The target is a bacterial 8-oxo-dGTP diphosphatase: MIDVAAGVIIHNGKILIARRKVPGFSDEMWEFPGGKIRTGETPEQCLVREIREELDMEVEVIGFIGESIYKYPNRTIRLLAYVVRWLDGEPRLKDHSAVSWVSPDALDKYEFAPADVPIVRLIVESTNILSPKKANN

The starting binder is a nanobody, numbered sequentially along its chain: QVQLVESGGGLVQAGGSLRLSCAASGSTIEPYVLGWYRQAPGKQRELVAAITIRGRTNYADSVKGRFTISRDNAKNTVYLQMNSLKPGDTAVYYCNLYLGTRVIRDNYWGQGTQVTVSS

Co-folded model of the target and the binder:
């Protein structure tokens, strides 16, 4: 099982989604930015690192949204999704062909990678998901 | 191990039709973007058609209106229906399964099937 962190980056009520290049299509599948959690790294540390590396953005992790366990034919991934606030920088395209700021109610108009679909469902189905309760610790 | 086996190629007269099949084993096709590519002698491999998980399609301009890609997840098979064939469609046709994510880079190819269109 591979532990993966994903960031639901919020700015002005909209969510940043990123499109990876896919052979044969001008508009590739969309995902929330993130990557593999390294040994000894927290999911929060992973997201700060990955978003800086992939998008040149500085961010702050606000809270946990939920998880998705998805079985690909050769691997199982556990996607840990977090609400993330944009602090600084401008999104740059490196491994992605596009980024887009979308309202939560427009997410169903985009084709997402399968592992991200349950997270999209959580966002669409919950009025409070993007403003998670803060824990006492 | 993932294996892709193309079938349905052959010799056909111009104006005729063929249906290619690509059967996958060792993996389900469900999470993959599926494609058909072709390579004529002395030319580079080119995309012919592709289909996403949700069924959205894209075609090379040279085959639009004549070729149709489809997927059958239950049969673990992708198809290419080729109508109104032209001599310029002569090539080896390859099946492709692609999945690219933050952590997964799967890109599988078949060994190809010959299509020859005679005038």
């Amino acid at each position: 099982m591979i532990d993966v962190a994903a960031g639901v980056i919020i700015h002005n009520g909209k969510i940043l989604i990123a499109r990876r290049k896919v052979p044969g299509f001008s508009d590739e599948m969309w995902e929330f930015p993130g990557g593999k959690i390294r040994t000894g790294e927290t999911p929060e540390q992973c997201l700060v690192r990955e978003i800086r590396e992939e998008l040149d953005m500085e961010v702050e992790v606000i809270g946990f949204i939920g998880e998705s366990i998805y079985k690909y034919p050769n691997r199982t991934i556990r996607l840990l999704a977090y609400v993330v606030r944009w602090l600084d920088g401008e999104p740059r395209l490196k491994d992605h062909s596009a980024v887009s700021w979308v309202s939560p109610d427009a997410l169903d108009k985009y084709e997402f990678a399968p592992a991200d679909v349950p997270i999209v469902r959580l966002i669409v189905e919950s009025t409070n998901i993007l403003s998670p309760k803060k824990a006492n610790n | 191990q993932v294996q892709l086996v193309e079938s349905g190629g052959g010799l056909v007269q111009a104006g005729g039709s063929l249906r290619l099949s690509c059967a996958a084993s060792g993996s389900t096709i469900e999470p993959y973007v599926l494609g058909w590519y072709r390579q004529a002698p002395g030319k580079q491999r080119e995309l012919v058609a592709a289909i996403t998980i949700r069924g959205r399609t894209n075609y090379a301009d040279s085959v639009k209106g004549r070729f149709t890609i489809s997927r059958d997840n239950a049969k673990n098979t992708v198809y290419l229906q080729m109508n109104s064939l032209k001599p310029g469609d002569t090539a080896v046709y390859y099946c492709n399964l692609y999945l690219g994510t933050r952590v997964i880079r799967d890109n599988y190819w078949g060994q190809g099937t010959q299509v020859t269109v005679s005038s």

None of these binders has been made or tested; all structures and binding effects are predictions.

True or false: T52L, in CDR2, changes predicted binding very little compared with the starting design?

Result: True. Thr52 touches the target's Phe25 and hydrogen-bonds to its Glu111. Leucine cannot form that bond and only rests against Glu111, so the bond seems dispensable. The starting design remains the reference, the best so far.

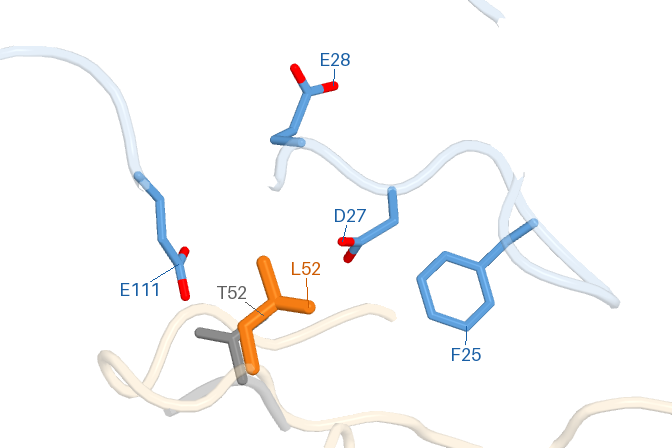
T52L near target Phe25, Asp27, Glu28 and Glu111, with the old side chain gray, the new one orange and target residues blue. In every panel, a dashed line is a polar contact in that particular model; the discussion ignores those that don't recur across predictions.

Do N58I in CDR2 and L99P and Y108E in CDR3 together impair binding?

Result: Yes, predicted binding suffers. In the reference, Asn58 hydrogen-bonds to the target's Gly24 backbone and touches its Phe25, Leu99 lies against target Tyr72, and Tyr108 makes no lasting contact. The new design cannot be placed reliably, so the cause is unclear.

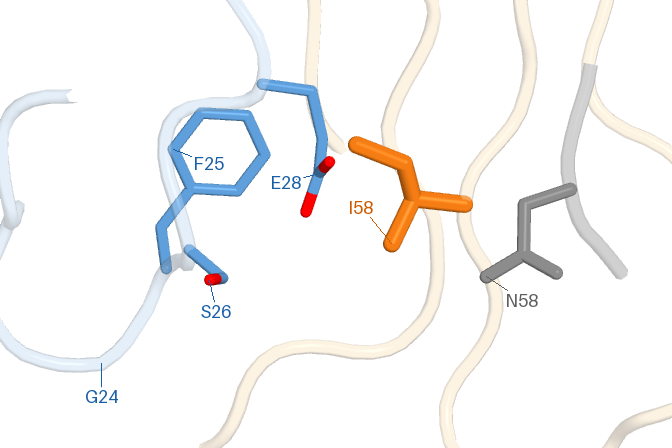
N58I with target Gly24, Phe25, Ser26 and Glu28.

How do I53F in CDR2 and L99W and V103A in CDR3 affect complex formation?

Result: It is predicted to be disfavoured. These replacements enlarge Ile53, which meets target Met29 and Pro114, enlarge Leu99, and trim Val103, which meets target Val4 and Lys36. Any could spoil the fit, but the modelled complex is too uncertain to say which.

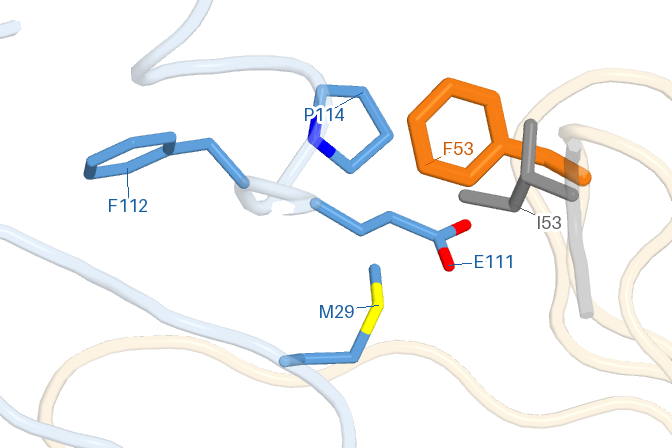
I53F with target Met29, Glu111, Phe112 and Pro114.

True or false: R56Y in CDR2 and Y108F in CDR3 make little difference to predicted binding?

Result: True. Arg56 forms salt bridges with target Asp27 and Glu111 and a hydrogen bond to the Asp27 backbone. Tyrosine merely leans on Glu111, so those bonds appear optional. The binder's position 108 still has no stable partner, and the reference stands.

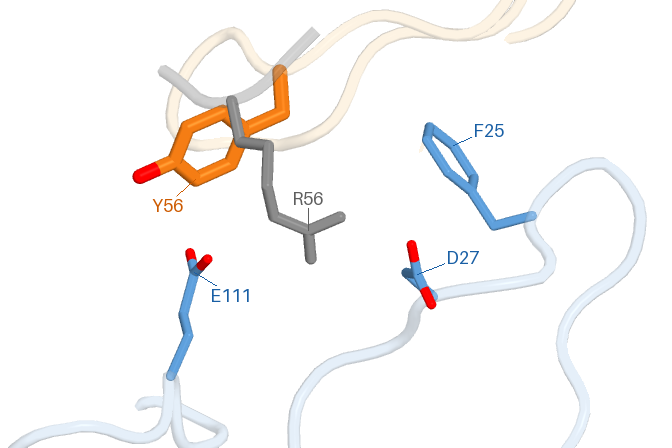
R56Y with target Phe25, Asp27 and Glu111.

Do Y98P and L99F, neighbours in CDR3, weaken binding?

Result: Yes, binding is expected to weaken. Proline removes the Tyr98 ring that sits against target Val22 and Pro23 and restricts the backbone, while phenylalanine adds bulk at position 99. No trustworthy pose emerges to separate their effects.

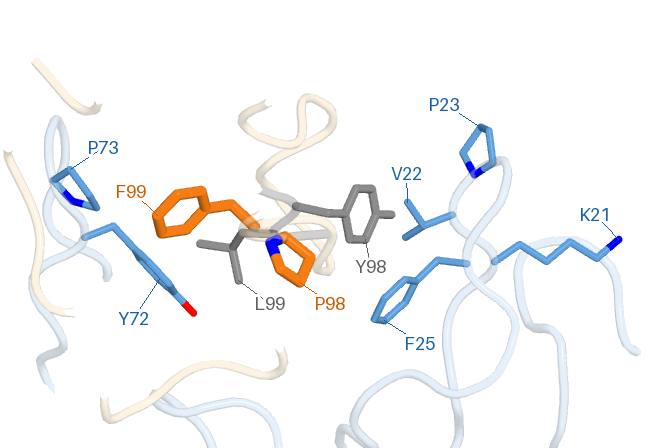
Y98P and L99F with target Lys21, Val22, Pro23, Phe25, Tyr72 and Pro73.

What does L99F alone do to complex formation?

Result: The prediction disfavours it. The pose is again uncertain, but this time one replacement is responsible. Proline, tryptophan and phenylalanine here have all appeared in poorer designs, suggesting that leucine's size and flexibility suit the spot beside target Tyr72.

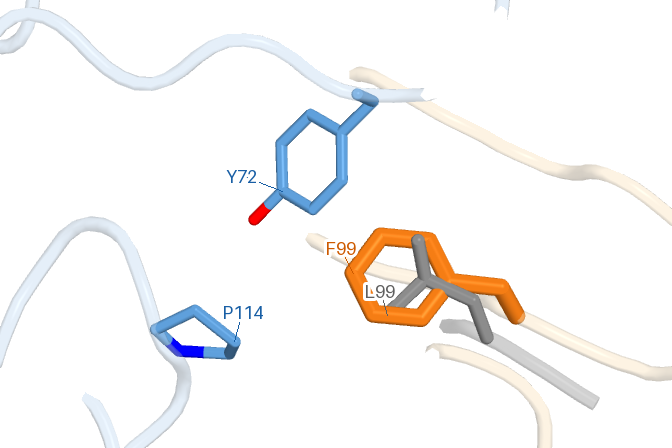
L99F with target Tyr72 and Pro114.

True or false: P31G in CDR1 and R56K in CDR2 leave predicted binding much as it is?

Result: False; it improves. Pro31 lies against target Tyr72 and Pro73, whereas glycine only grazes Pro73. Lys56 gives up arginine's salt bridges and rests on target Phe25. Elsewhere, the binder's Arg54 gains a salt bridge to target Glu111, and its Thr101 reaches Tyr72. The binder may be settling differently, though neither replacement can be credited alone. This becomes the reference.

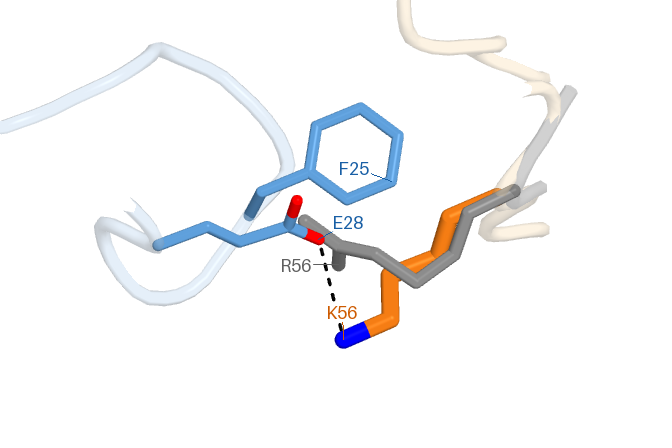
R56K with target Phe25 and Glu28, the old binder overlaid on the new pose.

Does R54Y, in CDR2, impair binding?

Result: No, it improves predicted binding. Arginine pairs with target Glu111. Tyrosine still touches that residue, adds target Met29 and Pro114, and hydrogen-bonds to the Phe112 backbone. A broad ring with a polar tip apparently suits this partly hydrophobic patch better than a charge does. Tyr54 joins the reference.

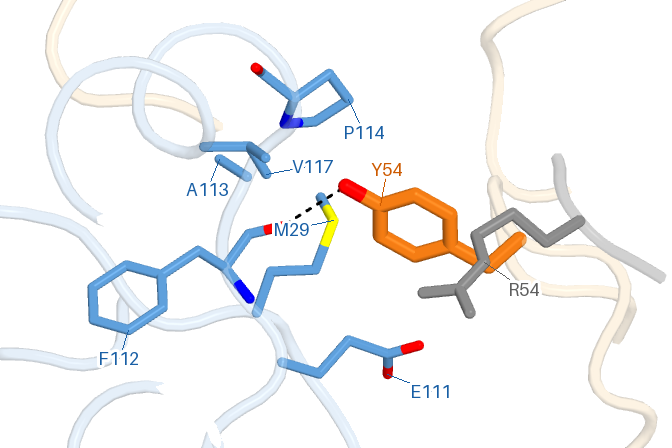
R54Y with target Met29, Glu111, Phe112, Ala113, Pro114 and Val117, the old binder overlaid on the new pose.

What is the outcome of I104R, in CDR3, for complex formation?

Result: It is predicted to be strongly disfavoured. Ile104 nestles against target Tyr72 and Arg75. Arginine loses Tyr72 and puts a positive charge next to Arg75. Lost hydrophobic contact, compounded by repulsion, is the likely explanation.

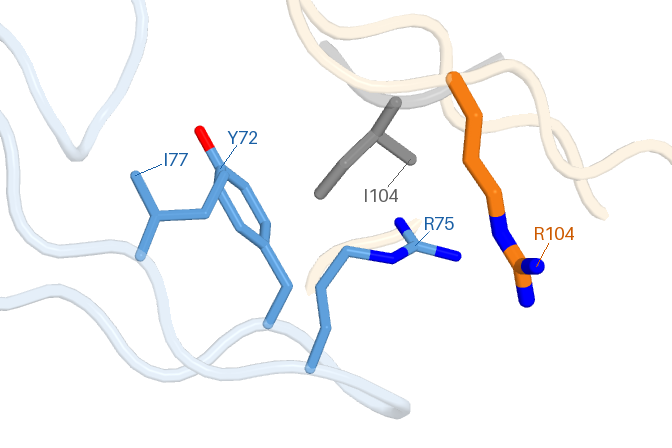
I104R with target Tyr72, Arg75 and Ile77.

True or false: Y54S and I104T together barely alter predicted binding?

Result: False; it deteriorates sharply. Ser54 hydrogen-bonds to target Glu111 but gives up all of tyrosine's packing and its backbone bond. Thr104 keeps target Arg75 and, like arginine, loses Tyr72. Both smaller, polar side chains cover less of the target, and their shares of the loss cannot be separated.

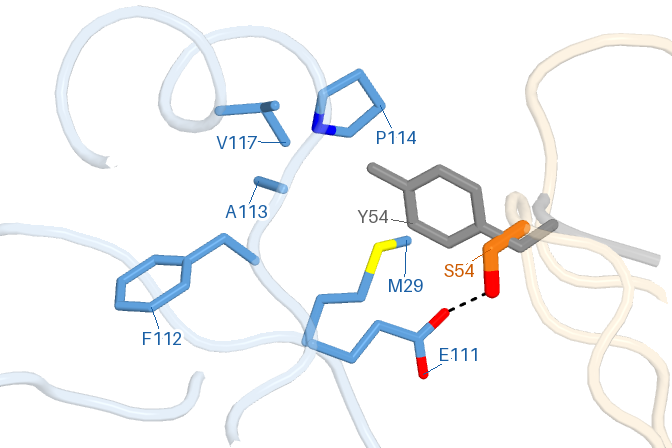
Y54S with target Met29, Glu111, Phe112, Ala113, Pro114 and Val117.

Do T52S in CDR2 and G100W in CDR3 harm binding?

Result: No, modelled binding improves. Thr52 has no consistent contact in the current reference, whereas serine touches target Phe25 and hydrogen-bonds to Glu28. Trp100 only brushes target Arg20 and Met29, adding little to glycine's faint contact with Arg20. The binder's Tyr54 also slips off Met29 and Pro114. The contacts point toward serine without proving it responsible, and both replacements carry forward.

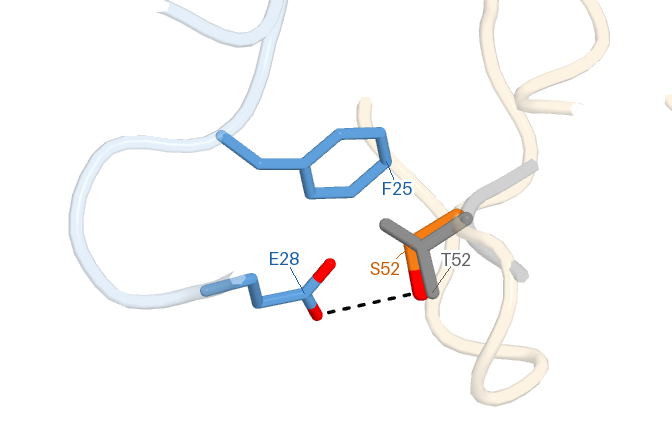
T52S with target Phe25 and Glu28.

How does complex formation respond to S27D in CDR1 with Y54H?

Result: It is predicted to be less favourable. Asp27 on the binder keeps serine's hydrogen bond to target Asn74 and adds contact with Pro73. His54 retains tyrosine's partners, target Glu28, Glu111 and Phe112, and adds a hydrogen bond to Glu28. The binder's Arg102 loses target Gly35, but the contacts do not really explain the decline.

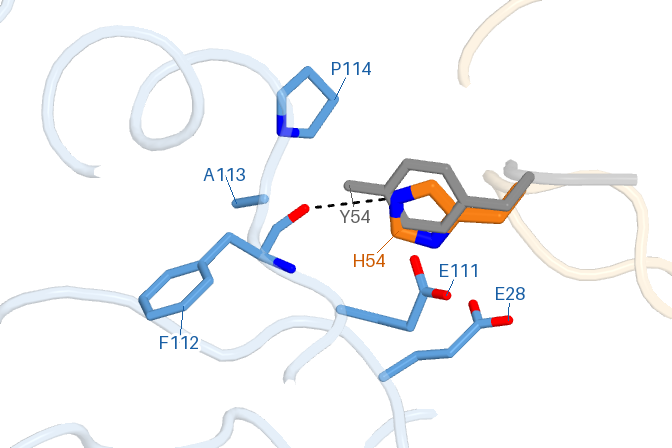
Y54H with target Glu28, Glu111, Phe112, Ala113 and Pro114.

True or false: W100N, T101L and V103E, all in CDR3, have little effect on predicted binding?

Result: False; it gets stronger. Where Trp100 and Thr101 only skim the surface, Asn100 lies against target Arg20 and hydrogen-bonds to the Lys21 backbone, and Leu101 packs against target Met29 and Tyr72. Glu103 keeps valine's contacts with target Val4 and Lys36 and reaches Ile77. The binder's Arg102 also gains a hydrogen bond from its backbone to target Glu31. The loop seems to fit more snugly as a whole, and all three enter the reference.

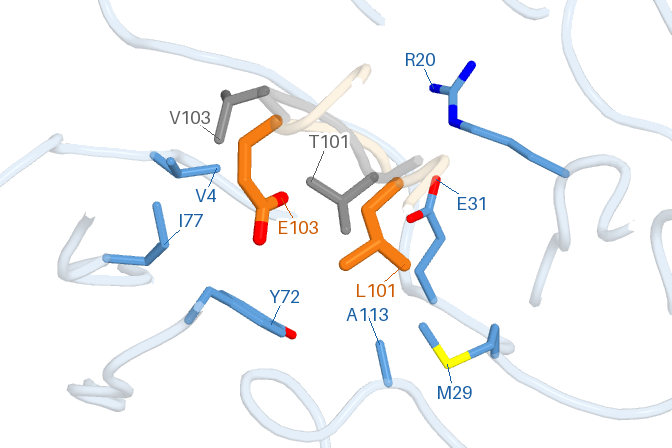
V103E and T101L with target Val4, Arg20, Met29, Glu31, Tyr72, Ile77 and Ala113.

Does K56R, which restores the original CDR2 residue, impair binding?

Result: No; predicted binding is left intact. Lys56 now forms salt bridges with target Glu28 and Glu111, and arginine makes the same pairings. The two appear interchangeable here, and lysine stays.

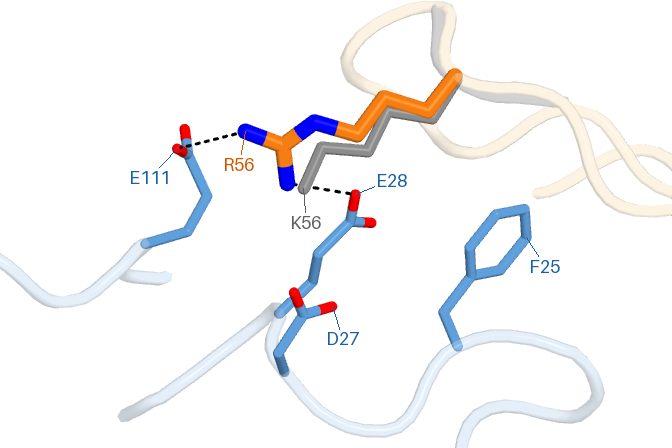
K56R with target Phe25, Asp27, Glu28 and Glu111.

What do S27K and T28Q, in CDR1, mean for complex formation?

Result: It is expected to be disfavoured. Lys27 still touches target Asn74 but loses serine's hydrogen bond and brings a positive charge near target Arg75. Gln28 has only glancing contact with target Pro73 and Asn74, where threonine sits against Pro73. Either change could account for the loss.

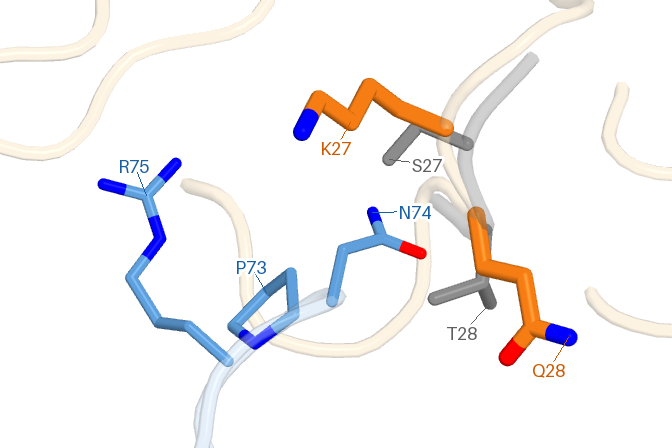
S27K and T28Q with target Pro73, Asn74 and Arg75.

The best design overall carries P31G, T52S, R54Y, R56K, G100N, T101L and V103E. It has a confidently modelled interface and is predicted to bind far better than the starting nanobody: QVQLVESGGGLVQAGGSLRLSCAASGSTIEGYVLGWYRQAPGKQRELVAAISIYGKTNYADSVKGRFTISRDNAKNTVYLQMNSLKPGDTAVYYCNLYLNLREIRDNYWGQGTQVTVSS

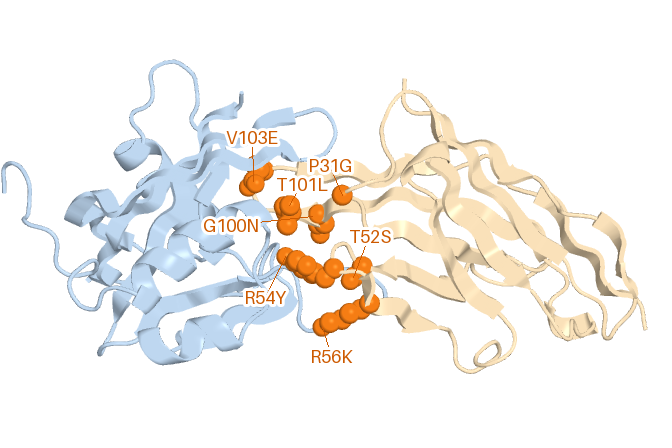
The final complex, with the target pale blue, the binder pale orange and side chains that differ from the start as orange spheres.

For this target, the predictions favor a close-fitting CDR3. The binder's Arg102, never replaced, sits at its centre, touching target Val4, Glu31, Gly34, Gly35 and Leu79 and forming a salt bridge with Asp116. Around it, they favor leucine at 99, hydrophobic isoleucine at 104 against target Tyr72, and Asn100, Leu101 and Glu103 as a set.

In CDR2, they favor tyrosine at 54, able to pack and to bond with the target's Phe112 backbone. The best design also has a small polar residue at 52 and hydrophobic Ile53, while position 56 is tolerant. In CDR1, the short, polar Ser27 and Thr28 suit target Asn74 and Pro73.

The predictions argue against rings at binder position 99, shrinking 54 and 104 together, and adding positive charge near the target's Arg75.